# Varying an antibody against UPF0235 protein KN64_06720

The target is UPF0235 protein KN64_06720 from Sulfurovaceae: MFYSIEQENVTIFIKTQPMASKNEWCGCYGASAIKVRVSAPAVEGSANKELIVFIAKSFKVPKSSVMIESGKSSKLKKVTFPLSEKFQAFVKEMNNGECV

The starting antibody Fv, numbered sequentially along each chain: VH: EVQLQESGPSLVKPSQTLSLTCSVTGDSVTIFIWSWIRKFPGNKLEYMGYINNKDKTYYHPSLKSRISITRDTSKNQYYLQLNSVTTEDTATYYCASNLRDVWGAGTTVTVSS VL: DIVLTQSPATLSVTPGDSVSLSCRASQSVRSKLHWYQQKSHESPRLLIKYADELLSGIPSRFSGSGSGTDFTLSINSVETEDFGMYFCQQAYSQPATFGGGTKLEIK

All structures and binding changes here were predicted by a computational model, not measured.

## VH Asp27Asn

Asp27, in CDR-H1, formed a salt bridge with target Lys92. Replacing it with Asn weakened the modelled interaction. The amide still hydrogen-bonded to Lys92, so the missing negative charge was the likely cost.

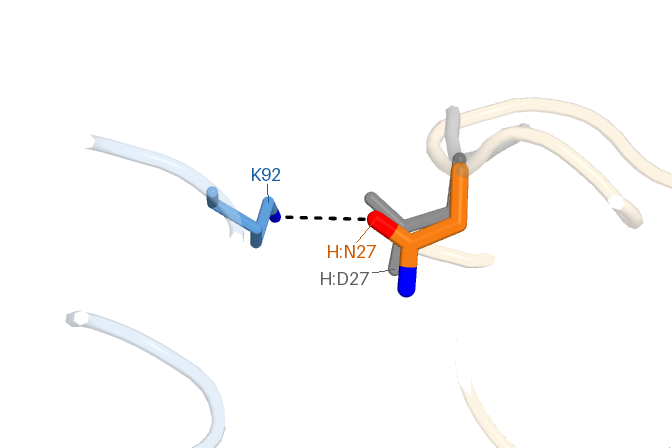
VH Asp27Asn beside target Lys92, with the old side chain gray, the new one orange and target residues blue. Throughout, dashed lines are the polar contacts of just the one model drawn; only those that persist from model to model count as bonds in the text.

## VH Asn52Glu

In CDR-H2, Asn52 hydrogen-bonded to the backbone of Ile5 in a target strand. The Glu variant ranked far worse, and the model could not place it reliably. Glu is longer and cannot donate a hydrogen bond, which may suit this backbone contact poorly.

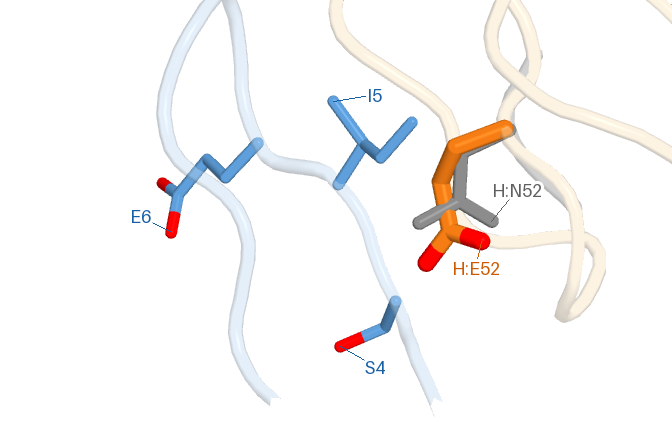
VH Asn52Glu with target Ser4, Ile5 and Glu6.

## VH Phe32Tyr + VH Arg100Phe

Phe32 of CDR-H1 lay against target Ile5, Gln88 and Val91, its backbone bonded to Tyr3. Arg100, in CDR-H3, had no consistent partner. Together the changes were predicted to impair binding.

Both new rings touched target Gln88, but Tyr32 gave up the Ile5 and Tyr3 contacts, and VL Lys49 lost its salt bridge to target Glu85. Either change could have been responsible.

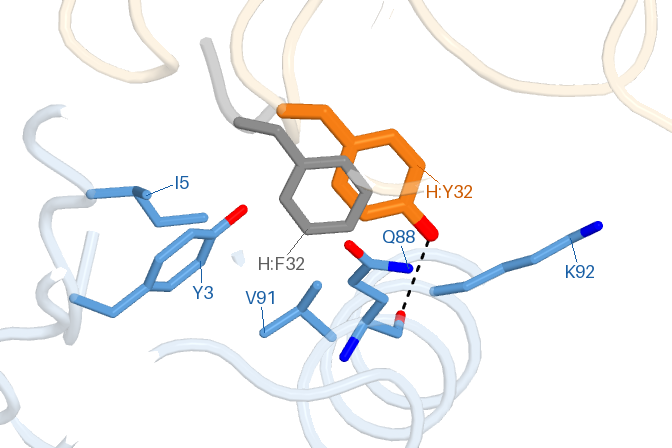
VH Phe32Tyr among target Tyr3, Ile5, Gln88, Val91 and Lys92.

## VH Thr30Arg + VL Ala96Phe

Thr30 in CDR-H1 only grazed target Met1, Tyr3 and Glu98, while Ala96 in CDR-L3 brushed Gln7. Enlarging both gave a poorer predicted binder.

Arg30 gained a salt bridge to target Glu98, and Phe96 packed against Gln7. However, VH Ile33 and VL Ala91 lost interactions with Gln7, and VL Lys32 lost its bond to Asn9. The added bulk may have disturbed an existing fit.

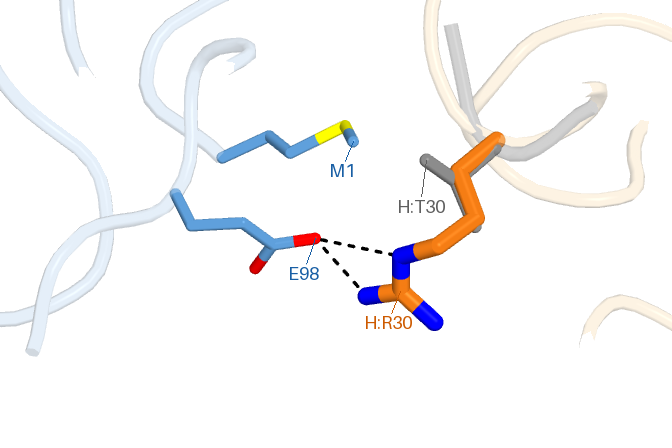
VH Thr30Arg with target Met1 and Glu98.

## VH Thr30Asp + VL Lys49Asp

This variant changed the lightly engaged Thr30 along with Lys49, the framework residue paired with target Glu85. The modelled interaction became much weaker, and no dependable binding arrangement emerged. Each Asp put negative charge near a target glutamate, Glu98 or Glu85, so repulsion at either site is plausible.

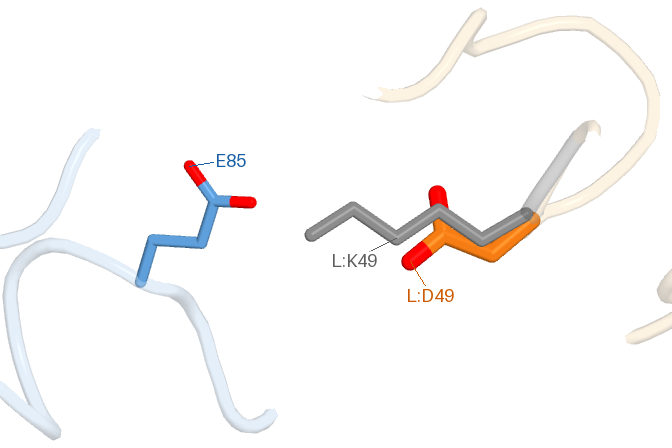
VL Lys49Asp near target Glu85, with the variant overlaid on the baseline's pose.

## VH Phe32Asn

Here Phe32, nestled between the target's Ile5 strand and Val91 helix, was changed alone. With Asn, the design ranked far worse. The small polar side chain scarcely reached target Ile5 and Gln88, and VH Asp101 sat close to the like-charged target Glu85. The site seems to need substantial hydrophobic packing.

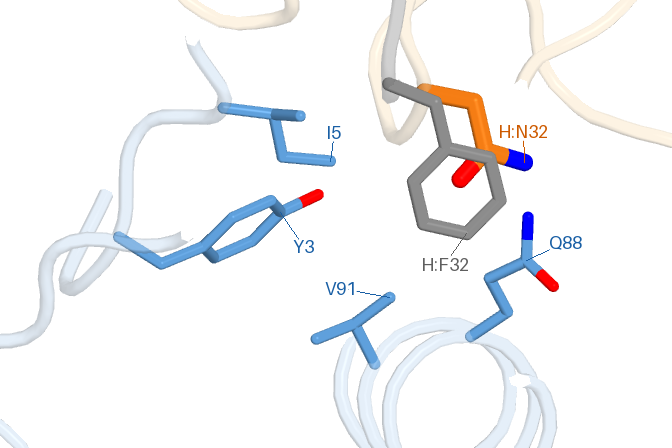
VH Phe32Asn with target Tyr3, Ile5, Gln88 and Val91.

## VH Ile31Gly + VL Tyr50Phe

Ile31 in CDR-H1 rested against target Lys92 and Asn96, and Tyr50 in CDR-L2 hydrogen-bonded to the backbone of Leu83. The pair of changes was predicted to impair binding.

Gly31 made only glancing contact with target Tyr3. Phe50 packed against Glu8 but had no hydroxyl for Leu83, which VH Leu99 also stopped touching. Lost packing and the lost bond could both have contributed.

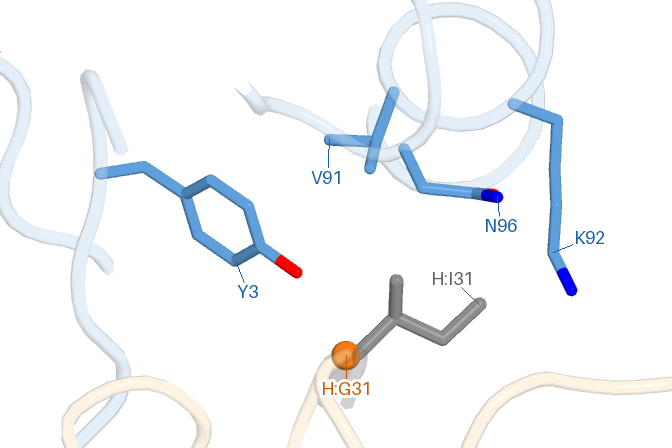
VH Ile31Gly with target Tyr3, Val91, Lys92 and Asn96.

## VL Ser93Thr

Ser93, in CDR-L3, sat just within reach of target Gln7. Thr left predicted binding essentially unchanged, and the starting design remained the baseline. Contact stayed marginal, so the extra methyl group apparently had little to do.

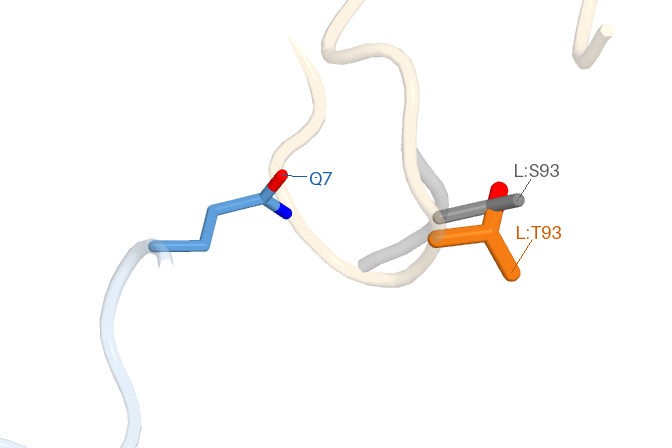
VL Ser93Thr near target Gln7.

## VH Tyr50Lys + VL His34Asn

Tyr50 of CDR-H2 packed against target Glu6 and Gln7 and bonded to the Gln7 backbone. His34 of CDR-L1 touched and hydrogen-bonded to Glu8. Replacing both produced a much poorer predicted binder, whose placement was uncertain. Positive charge near Glu6 apparently could not make up for removing these rings, though their separate contributions are unknown.

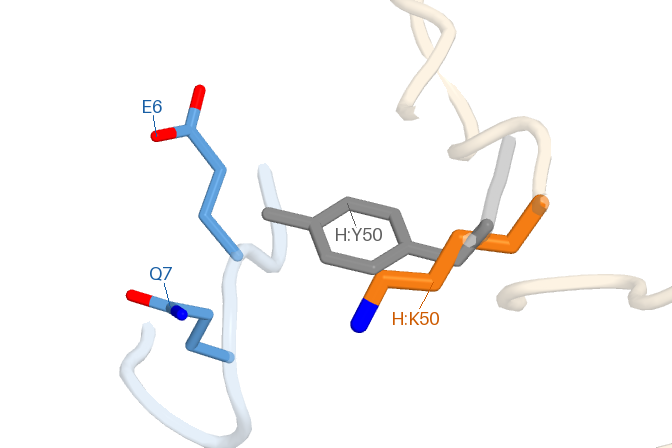
VH Tyr50Lys with target Glu6 and Gln7.

## VH Asn53Tyr

Asn53, in CDR-H2, lay against target Met1 and Tyr3 and hydrogen-bonded to the backbone at Tyr3 and Ile5. Tyr was predicted to impair binding severely, leaving no trustworthy pose. A compact amide can both donate and accept bonds along a strand, an arrangement that a bulky phenol probably could not reproduce.

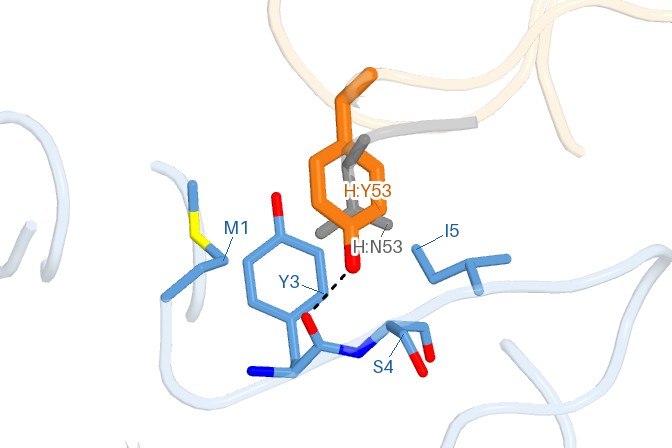
VH Asn53Tyr with target Met1, Tyr3, Ser4 and Ile5.

## VH Asn53Arg

The same strand-binding Asn was next changed to Arg. This variant also ranked far worse and could not be positioned with confidence. Arg has hydrogen-bond donors, but at the end of a long chain, so both replacements suggest that the size and geometry of Asn mattered.

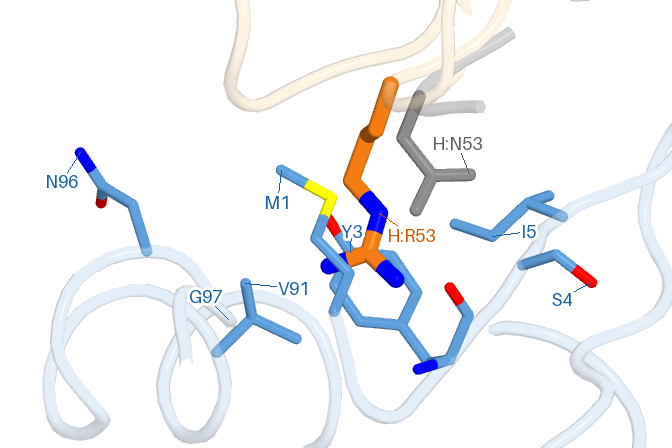
VH Asn53Arg overlaid on the baseline's pose, near target Met1, Tyr3, Ser4, Ile5 and Val91.

## VH Tyr50Asn + VH Arg100Asn

Asn replaced both Tyr50, which held target Glu6 and Gln7, and the largely unengaged Arg100. The modelled interaction got weaker.

Neither Asn found a steady partner. VH Lys56 picked up target Glu6, but VH Ile33 lost Gln7, VL Lys32 lost Asn9 and VL Lys49 lost Glu85. The Tyr50 ring may help seat this stretch of the target, although a role for Arg100 cannot be excluded.

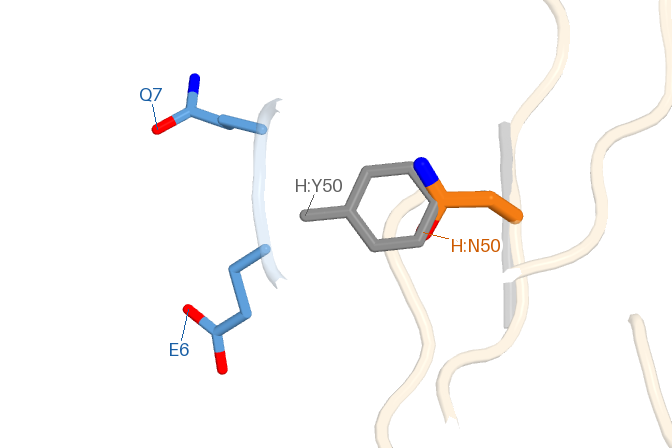
VH Tyr50Asn with target Glu6 and Gln7.

## VH Lys54Asn

Lys54, in CDR-H2, leaned against target Met1 and Ser4. With Asn the design ranked about the same, and the change was not kept. Asn54 hydrogen-bonded to target Ser4 and the Tyr3 backbone, and VH Asn52 also bonded to Ser4. These gains may simply have offset the lost lysine packing.

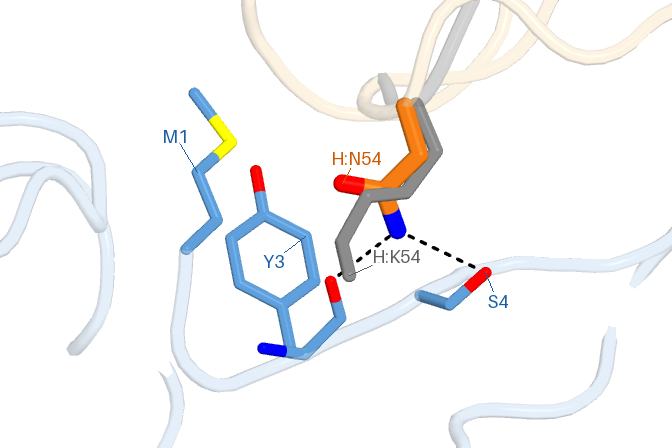
VH Lys54Asn with target Met1, Tyr3 and Ser4.

## VH Phe32Val

Val offered a smaller hydrophobic replacement for the ring that touched target Ile5, Gln88 and Val91. It made a much poorer predicted binder.

Val32 reached Ile5 and Gln88 but not Val91. VL Lys49 lost its bridge to target Glu85, and VH Asp101 again lay near that acid. Alongside the Asn result, this suggests that filling the site mattered, and being nonpolar was not enough.

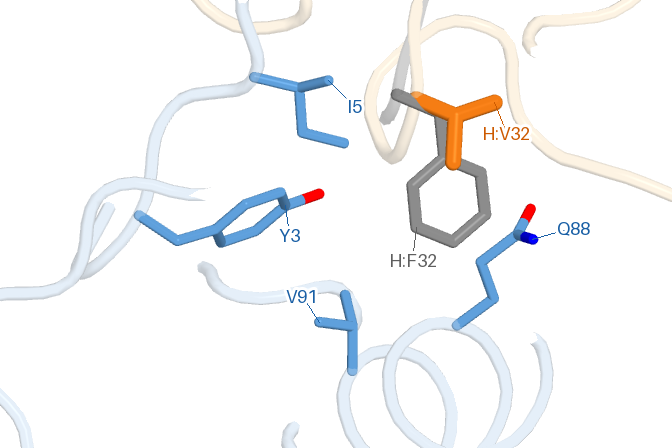
VH Phe32Val with target Tyr3, Ile5, Gln88 and Val91.

## VH Ile31Leu

This change moved the branch point of the side chain that touched target Lys92 and Asn96. The modelled interaction got stronger, and the variant became the new baseline.

Leu31 packed against target Val91, Asn95 and Val100, while its backbone bonded to Tyr3. Its shape probably fitted this partly hydrophobic patch better. The predicted gain came even with VH Asp101 near target Glu85, so that proximity alone is unlikely to explain the earlier Phe32 results.

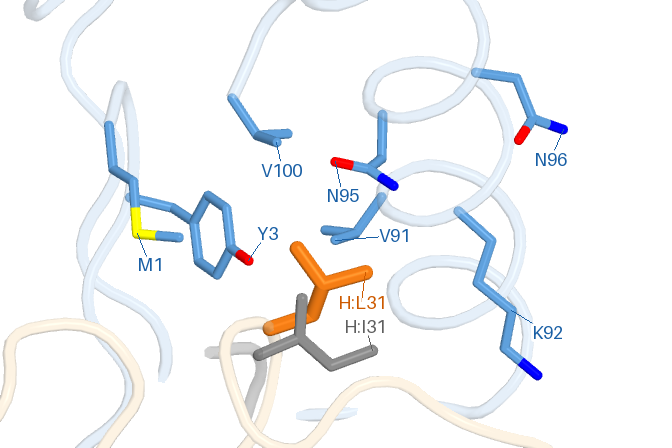
VH Ile31Leu with target Tyr3, Val91, Lys92, Asn95, Asn96 and Val100.

## VH Leu31Phe + VL Lys49Tyr

Aromatics replaced Leu31, on the target's Val91 patch, and Lys49, the partner of target Glu85. The variant ranked worse than the Leu31 baseline.

Phe31 kept the leucine's contacts and added target Met1. Tyr49 and VL Ser56 hydrogen-bonded to Glu85, and VL Leu55 packed against it. These added contacts do not explain the result, though the lost salt bridge is one possible cause.

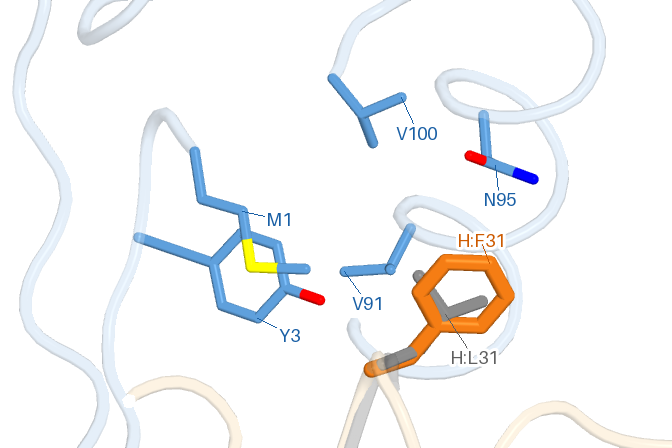
VH Leu31Phe with target Met1, Tyr3, Val91, Asn95 and Val100.

## VH Asn52Asp + VL Tyr50Leu

Both original residues bonded to the target's backbone, Asn52 at Ile5 and Tyr50 at Leu83. Changing them weakened the modelled interaction sharply.

Asp52 hardly touched Ile5, and Leu50 packed against target Pro82 without the Leu83 bond. VH Asn53 and VL Ala91 also lost bonds, to target Ile5 and Gln7 respectively. As with Glu earlier, an acid at VH 52 may have disrupted strand recognition, but Leu50 could share the blame.

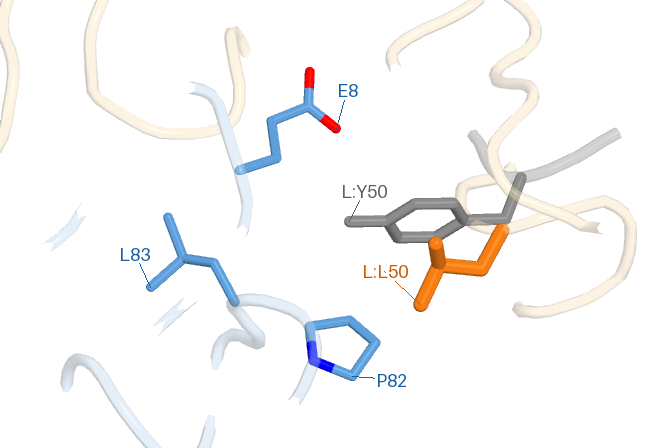
VL Tyr50Leu with target Glu8, Pro82 and Leu83.

## VL Lys32Arg + VL Gln94Arg

Lys32 in CDR-L1 hydrogen-bonded to target Asn9, and Gln94 in CDR-L3 rested against Gln7. Arg at both positions was predicted to improve binding, and both changes were carried forward.

Arg32 kept the Asn9 bond, packed against target Pro82 and formed a salt bridge with Glu8. Arg94 paired with target Glu6. VL Ser93 gained a backbone bond to Gln7, while VL His34 lost its packing against Glu8. Charge complementarity is the likely benefit, though neither Arg was tested alone.

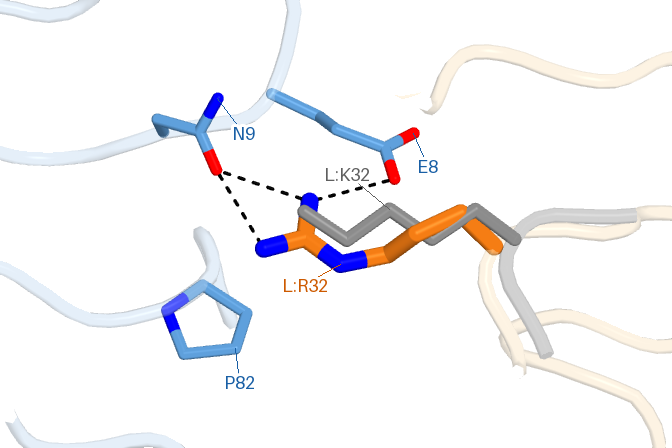
VL Lys32Arg with target Glu8, Asn9 and Pro82.

## The final design and the target's preferences

The best design carried VH Ile31Leu + VL Lys32Arg + VL Gln94Arg. It ranked far better than the start, with a confidently predicted interface.

Its sequence: VH: EVQLQESGPSLVKPSQTLSLTCSVTGDSVTLFIWSWIRKFPGNKLEYMGYINNKDKTYYHPSLKSRISITRDTSKNQYYLQLNSVTTEDTATYYCASNLRDVWGAGTTVTVSS VL: DIVLTQSPATLSVTPGDSVSLSCRASQSVRSRLHWYQQKSHESPRLLIKYADELLSGIPSRFSGSGSGTDFTLSINSVETEDFGMYFCQQAYSRPATFGGGTKLEIK

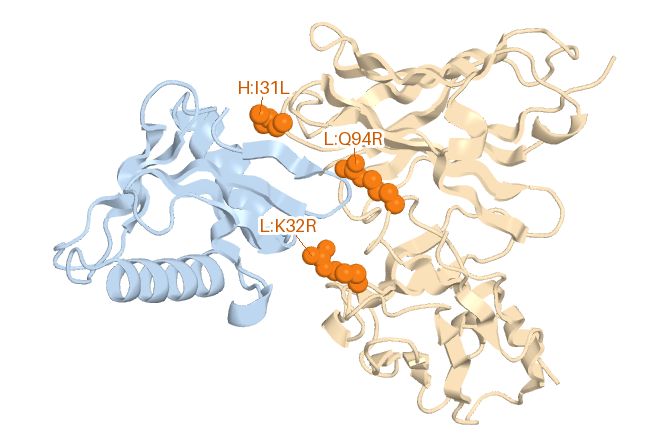
The final complex, with the target pale blue, the binder pale orange and side chains that differ from the start as orange spheres.

Along the target's Tyr3–Ile5 strand, the predictions favor compact amides at VH 52 and 53 that bond to the backbone. Against the helix around Val91, they favor well-fitted hydrophobic side chains: Leu at VH 31 and Phe at VH 32.

The favored design also matches the target's charges. VH Asp27 faces Lys92 and VL Lys49 faces Glu85, while VL Arg94 and VH Lys56 meet Glu6, and VL Arg32 and VH Arg100 meet Glu8. Tyr at VH 50 and VL 50 bonds to the target's backbone at Gln7 and Leu83, and VL His34 bonds to Glu8. The case for these rings and for Lys49 is less direct, since they were only changed in pairs.

The predictions argue against acids at VH 52, large residues at VH 53, small ones at VH 32 and trading salt bridges for neutral contacts. VH 54 and VL 93 tolerated the replacements tried. Extra contacts alone did not ensure stronger predicted binding, particularly when established ones were lost.